Binding a GDSL-type esterase with a nanobody

The nanobody covers a surface of helices, strands and loops on a GDSL-type esterase/lipase family protein from Streptomyces mirabilis. Hydrophobic side chains lie here among charged groups and exposed backbone.

Target sequence: MVRGEGRPAFRAGRSRPGGVEAVVVLLGLNDIGFSETDEQPTYKPAPVVEADELIDGYRELIRQARGRGLRAIGATLLPFGGSDHWGERAAKVSREVNGWILGAGEWDAVVDLNGVLADPEDPDRLRGVYDFGDHLHPNDAGYEVMAEEVAGCF

Starting nanobody: QVQLQESGGGLVQAGGSLRLSCTASGRTLSIPAMGWFRQAPGKDREFVAAINLRGGSTDNAGSVKGRFTISRDNAKNTVYLQMNSLKPEDTAVYYCAASRGYRLRDLGFKVYWGQGTQVTVSS

Predicted structure:
Amino acid sequence: MVRGEGRPAFRAGRSRPGGVEAVVVLLGLNDIGFSETDEQPTYKPAPVVEADELIDGYRELIRQARGRGLRAIGATLLPFGGSDHWGERAAKVSREVNGWILGAGEWDAVVDLNGVLADPEDPDRLRGVYDFGDHLHPNDAGYEVMAEEVAGCF
Amino acid sequence: QVQLQESGGGLVQAGGSLRLSCTASGRTLSIPAMGWFRQAPGKDREFVAAINLRGGSTDNAGSVKGRFTISRDNAKNTVYLQMNSLKPEDTAVYYCAASRGYRLRDLGFKVYWGQGTQVTVSS
């Protein structure tokens, strides 16, 4: 689903009412490098990805999509609480980015995949029926719900 | 996936006011835009007003500017259209609309429609 450089498209293809083409941008958490390693006493601290850096990357993707005559659909980052990637800093960055995706109005349309996959009792986590088992990757049922939500744009 | 229910239409004399309401239900989490279109007899459906449900920014058709105000109550999943200084040419069926596309006026993405509510402005 996602190819690792922090610029995944959920689906890059032609699926549009009225002949309008669109691309869905969904970043995988592994691909954007969320890290808490700069808190470890090691020889080199790892870079910390900031929300502004991710947002600037999204803006570039939107600009590129529009330059190709495509509409850009923004998908929120998935819940990942309880996963190996989880930490206070990563959680804050994810919330800031998702707030921007949903609220800034810079996308042509948005899909709140975070909201539909979240556990209603713990919204930072994938709901158990959608969880592959690592609190990070959706299972088949999760991917089906994601596809259904994207299809609802068209 | 999204159902819209309008209310508040009716008959009013020119110069009067009405307030339309539209409540959304179903899968509303991803809906950034709601608003109103209208269709007069023998005419195409036309855009009236829209509101961004997250930031609150609004978009109004020129023909209703200064007379109609769109607002929202996110806790109730409801948007309102306050219509003041009504004119006979405002007579139409008013349809609530919602979309995952931010620019509802453009109709670029799927639009969920209400069943409509009649507004009649007598001279």

All structures and outcomes here are computed predictions, judged at the interface, rather than measurements. Numbering is sequential along each chain and follows no antibody scheme. Each design makes substitutions in the template, the best nanobody so far.

1. L29F in CDR1 and S57T in CDR2 replace residues with no steady target contact. The variant is predicted to be about as good a binder as the template, which stays. Phe29 rests against the target's helical Gly115 and Val116, Thr57 makes no lasting contact, and binder Tyr102 gains a hydrogen bond to the target's Ile101 backbone. Added contact need not improve a design.

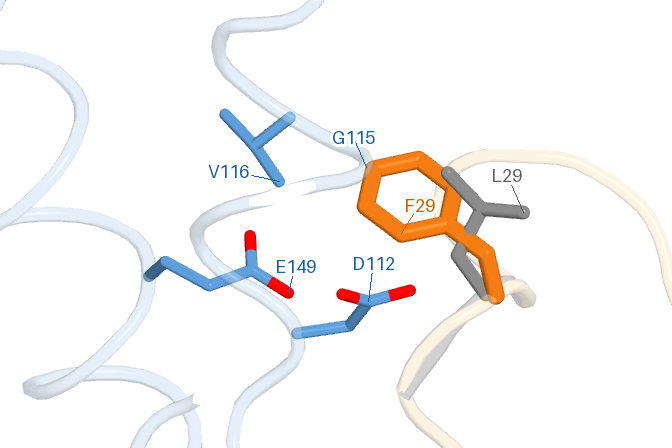
L29F, with the old side chain gray, the new one orange, and target Asp112, Gly115, Val116 and Glu149 blue. Each close-up shows one of several predicted models, with close polar atoms joined by dashes; only those that persist from model to model count as bonds in the text.

2. G101Y, F109R and K110Q alter CDR3. Gly101 grazes the target, Phe109 lies against target Arg71, Ile73, Asp108, Ala109 and Cys153, and Lys110 meets target Cys153 and Phe154. With these substitutions, the modelled grip is far worse. No reliable pose emerges, perhaps because arginine brings charge into a partly hydrophobic patch beside target Arg71.

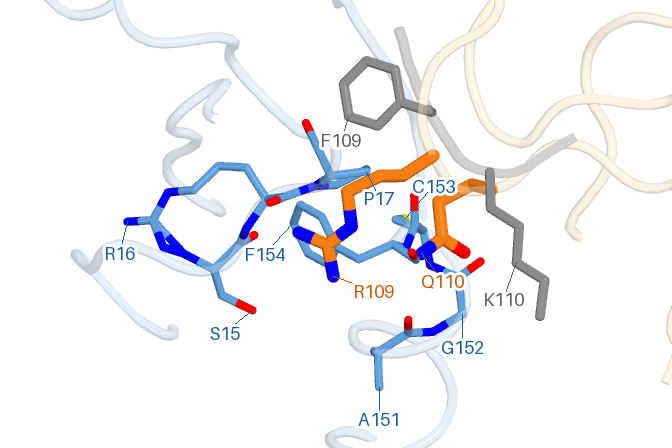
F109R and K110Q on the template's pose, near target Gly152, Cys153 and Phe154.

3. S30R, Y102G and Y112I come together. Ser30 hydrogen-bonds to the target's Asp112 backbone, Tyr102 to its Leu102 and Asp108 backbone, and Tyr112 brushes its Gly152. Against the template, this design likely loses heavily on binding. Its placement is uncertain; glycine may leave a gap and loosen CDR3.

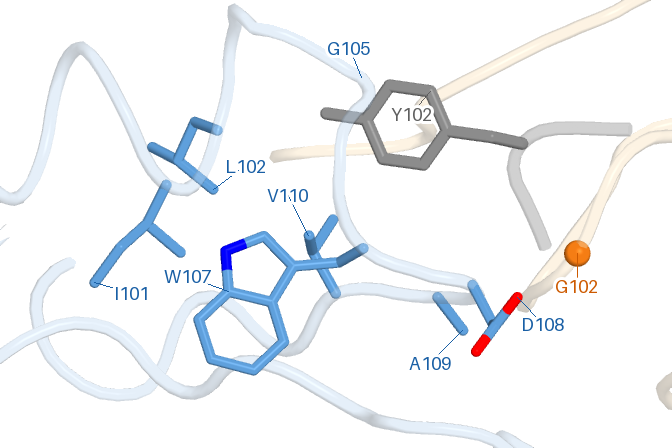
Y102G on the template's pose, near target Leu102, Gly105 and Asp108.

4. L29D and Y112H change residues with little or no contact, while R100V replaces an arginine that forms a salt bridge with target Glu149 and leans on target Gly152 and Cys153. Predicted binding moves sharply downward. No dependable pose remains, plausibly because valine has neither arginine's reach nor its charge, though the other substitutions may contribute.

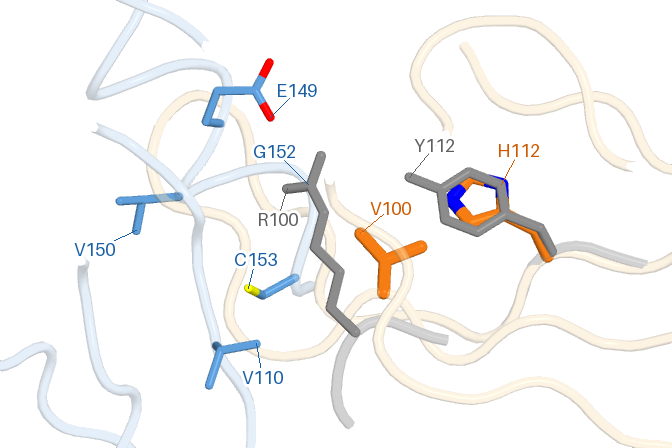
R100V and Y112H on the template's pose, near target Glu149, Gly152 and Cys153.

5. Y102R and K110Y replace the ring lying against target Gly105 and Val110 and the lysine against target Phe154. Computationally, this design binds much less favorably than the template. It finds no convincing pose, and the cost cannot be divided between the substitutions.

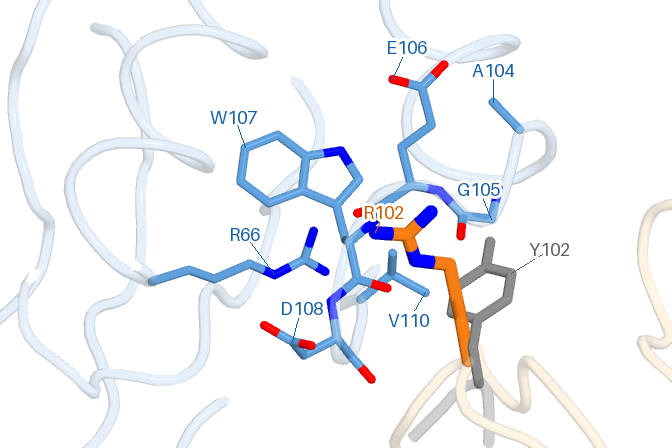
Y102R on the template's pose, near target Arg66, Gly105 and Asp108.

6. L29F, S99G and L107P all replace residues without steady target contact. The variant is predicted to be a far worse binder than the template. It has no trustworthy pose, which the contacts do not explain. Since design 1 tolerates L29F, the glycine or proline may disturb CDR3's shape.

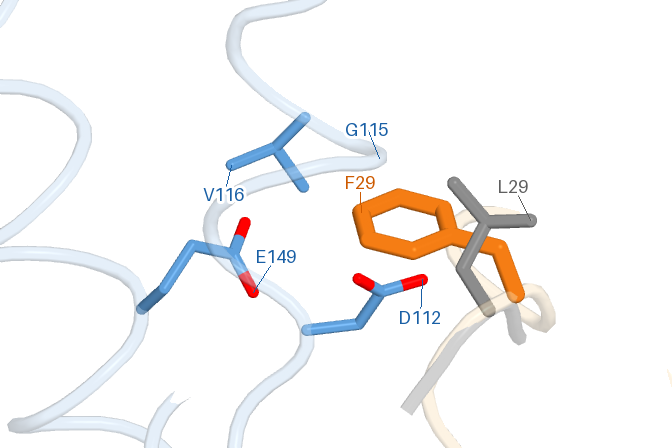
L29F on the template's pose, near target Gly115 and Val116.

7. L29F now joins R54Y and G108D. Leu29 has no steady partner, Arg54 rests on target Leu102 and Gly103, and Gly108 grazes target Arg71. With these substitutions, the nanobody is expected to grip better, and it becomes the template. Phe29 covers target Gly115 and Val116, Tyr54 meets target Leu102, and binder Asp108 forms a salt bridge with target Arg71. Binder Tyr102 again bonds to the target's Ile101 backbone. The charge pair is a plausible contributor, although its effect is not isolated.

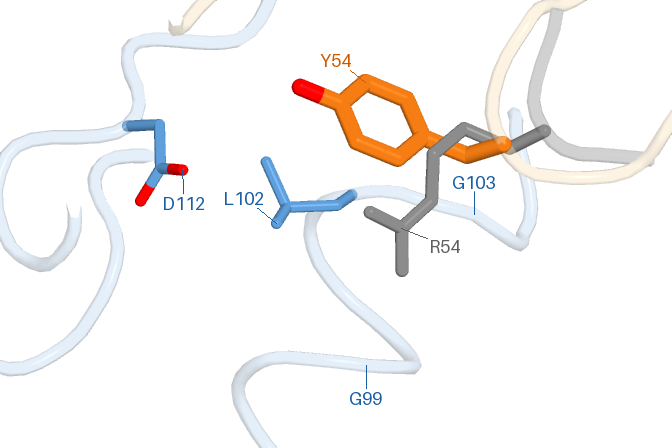
R54Y beside target Gly99, Leu102, Gly103 and Asp112.

8. R27S, G55N and V111T span the three CDRs. Arg27 forms a salt bridge with target Glu149, Gly55 skims target Gly103, and binder Val111 has no steady contact. This design likely wins on binding by a wide margin, and all three substitutions carry forward. Ser27 hardly reaches Glu149, but Asn55 hydrogen-bonds to the Gly103 backbone; Thr111 makes no lasting contact. Binder Arg100 trades its hydrogen bond with the target's Val110 backbone for one with the Glu149 backbone. Binder Lys110 adds packing against target Cys153, while binder Pro32 and Tyr112 lose contacts. The gain may reflect both the new amide and a resettled interface.

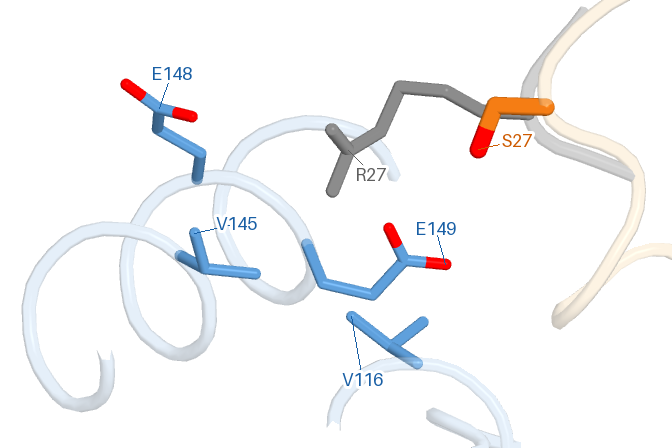
R27S beside target Val116, Val145, Glu148 and Glu149.

9. N52Q, Y54L and Y102Q come together. Asn52 has no steady contact, Tyr54 touches target Leu102 and Val110, and Tyr102 lies along target Gly105 and Trp107 through Val110. Predicted binding falls steeply. No reliable pose appears; losing both rings may remove too much packing surface.

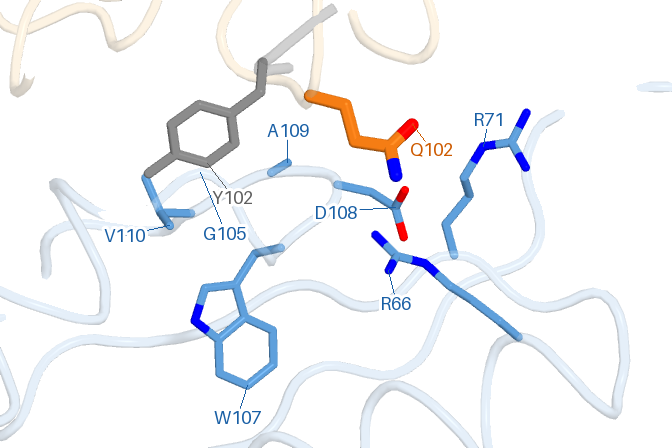
Y102Q on the template's pose, near target Gly105, Trp107 and Asp108.

10. F29M replaces the ring on target Gly115 and Val116, while Y54F and Y102F strip the hydroxyls from two tyrosines contacting target Leu102 and Val110. In computation, binding compares very unfavorably with the template's. Met29 loses steady contact, and Phe54 sits on target Leu102 and Gly103. Phe102 lacks the hydrogen bonds to the target's Ile101 and Leu102 backbone, and binder Ser30 loses its bond to target Asp112. These losses probably add up.

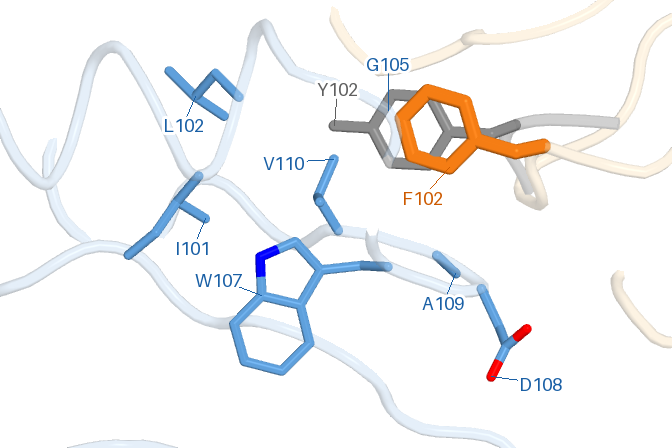
Y102F beside target Ile101, Leu102, Gly105 and Val110.

11. S27D, N55K and Y102L replace the serine grazing target Glu149, the asparagine bonded to target Gly103, and the tyrosine along the target's Gly105 loop. The variant is predicted to be a much worse binder than the template. Its pose is unresolved. Asp27 may repel Glu149, and Lys55 may not reproduce the amide's hydrogen bond.

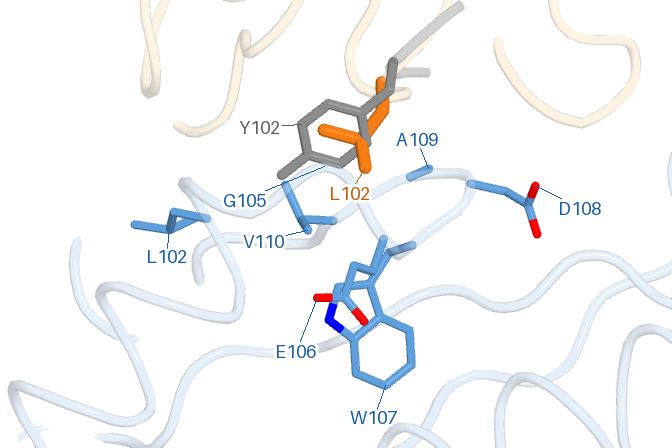
Y102L on the template's pose, near target Gly105, Trp107 and Asp108.

12. F29L, N52H and N55K change the ring on target Gly115 and Val116, an asparagine without steady contact, and the asparagine bonded to target Gly103. With them, the modelled grip is worse. Leu29 keeps both partners, His52 brushes target Leu102 and Gly103, and Lys55 touches Gly103 without the hydrogen bond. Binder Asp108 gains contact with target Val20, while binder Tyr102 leaves target Ala109. The missing bond may explain part of the decline.

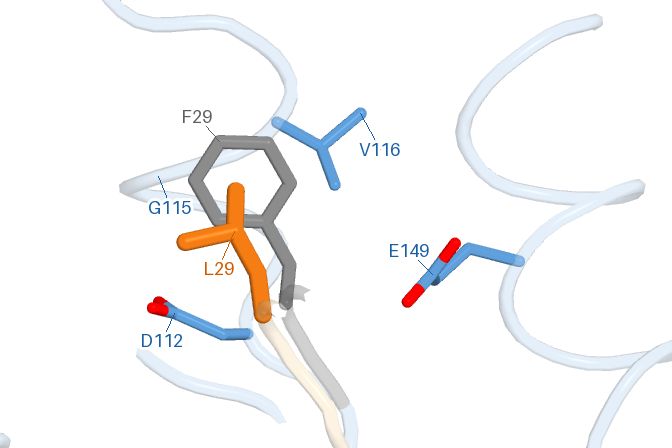
F29L beside target Asp112, Gly115, Val116 and Glu149.

13. S27Q and F109A replace the serine near target Glu149 and the ring set among target Arg71, Ile73, Asp108, Ala109 and Cys153. Against the template, this design likely loses badly on binding. No dependable pose results, probably because alanine's methyl group cannot cover the ring's patch.

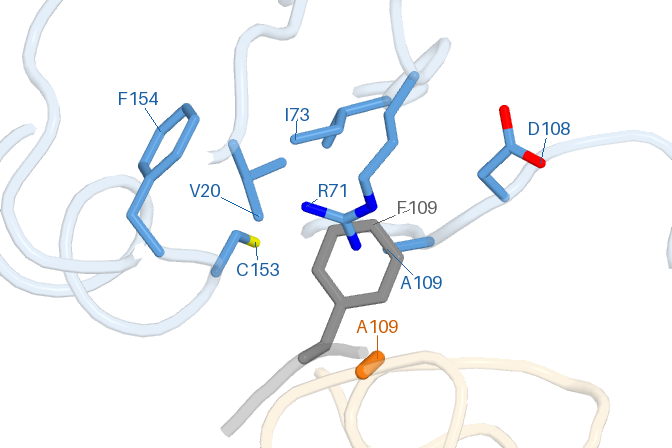
F109A among target Arg71, Ile73, Ala109 and Cys153.

14. Y54F, Y102D and K110M alter residues touching, respectively, the target's Leu102, its Gly105 loop and its terminal Cys153 and Phe154. Expected binding drops sharply. The nanobody cannot be placed reliably; one possible cause is repulsion between the new aspartate and target Asp108.

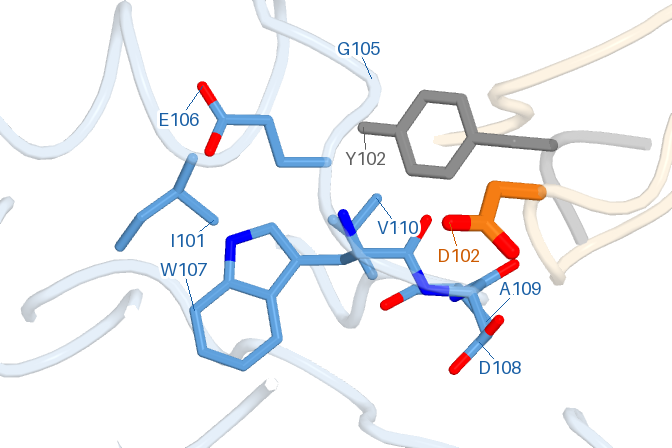
Y102D on the template's pose, near target Gly105, Glu106 and Asp108.

15. Y102L and D108E replace the tyrosine bonded to the target's Ile101, Leu102 and Asp108 backbone and the aspartate paired with target Arg71. Computationally, this design binds more favorably than the template and replaces it. Binder Leu102 loses the first two bonds but keeps the third, along with packing against target Gly105, Trp107, Asp108 and Ala109. Glu108 retains the salt bridge and also lies against Arg71, perhaps thanks to its extra methylene. Binder Pro32 regains contact with target Val110. Tyrosine is therefore dispensable here, suggesting that design 11 suffers from its other substitutions or their combination with leucine.

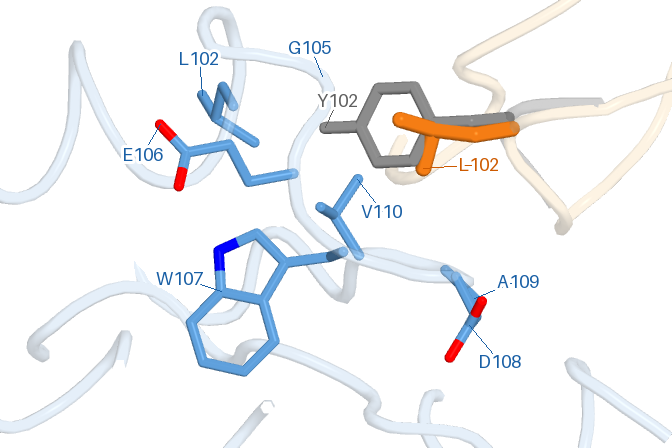
Y102L beside target Gly105, Trp107, Asp108 and Ala109.

Design 15 is the best overall, with predicted binding far better than at the start. It carries R27S, L29F, R54Y, G55N, Y102L, G108E and V111T.

Final nanobody: QVQLQESGGGLVQAGGSLRLSCTASGSTFSIPAMGWFRQAPGKDREFVAAINLYNGSTDNAGSVKGRFTISRDNAKNTVYLQMNSLKPEDTAVYYCAASRGLRLRDLEFKTYWGQGTQVTVSS

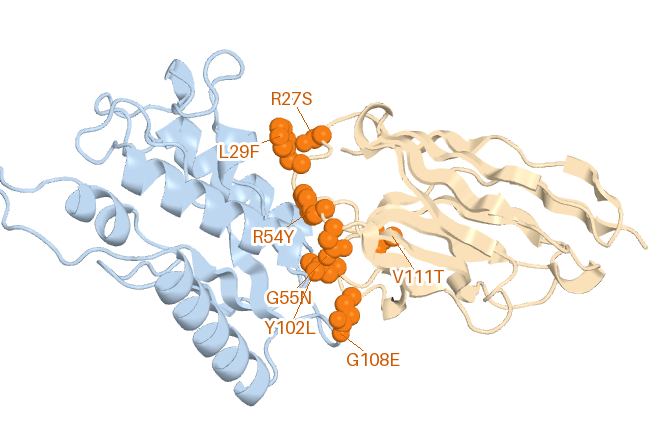
The final complex, with the target pale blue, the binder pale orange, and side chains that differ from the start as orange spheres.

The predictions favor an interface carried mainly by CDR3, although no substitution is tested alone. There they favor a large hydrophobic ring at binder position 109, arginine at 100 opposite target Glu149, and an acid at 108 opposite target Arg71. Binder Lys110 holds the target's Cys153 and Phe154. Binder position 102 accommodates leucine or tyrosine, though nonpolar bulk there is no guarantee. In the other loops, the favored binder has Phe29 and Tyr54 on hydrophobic helix residues, small polar Ser30 and Asn55 bonding to target backbone, and serine at 27.

The predictions disfavor designs with small or charged residues at binder position 109, valine at 100, lysine at 55, or glycine, glutamine or a charge at 102. They also caution against introducing glycine and proline together in CDR3, even away from the contact surface.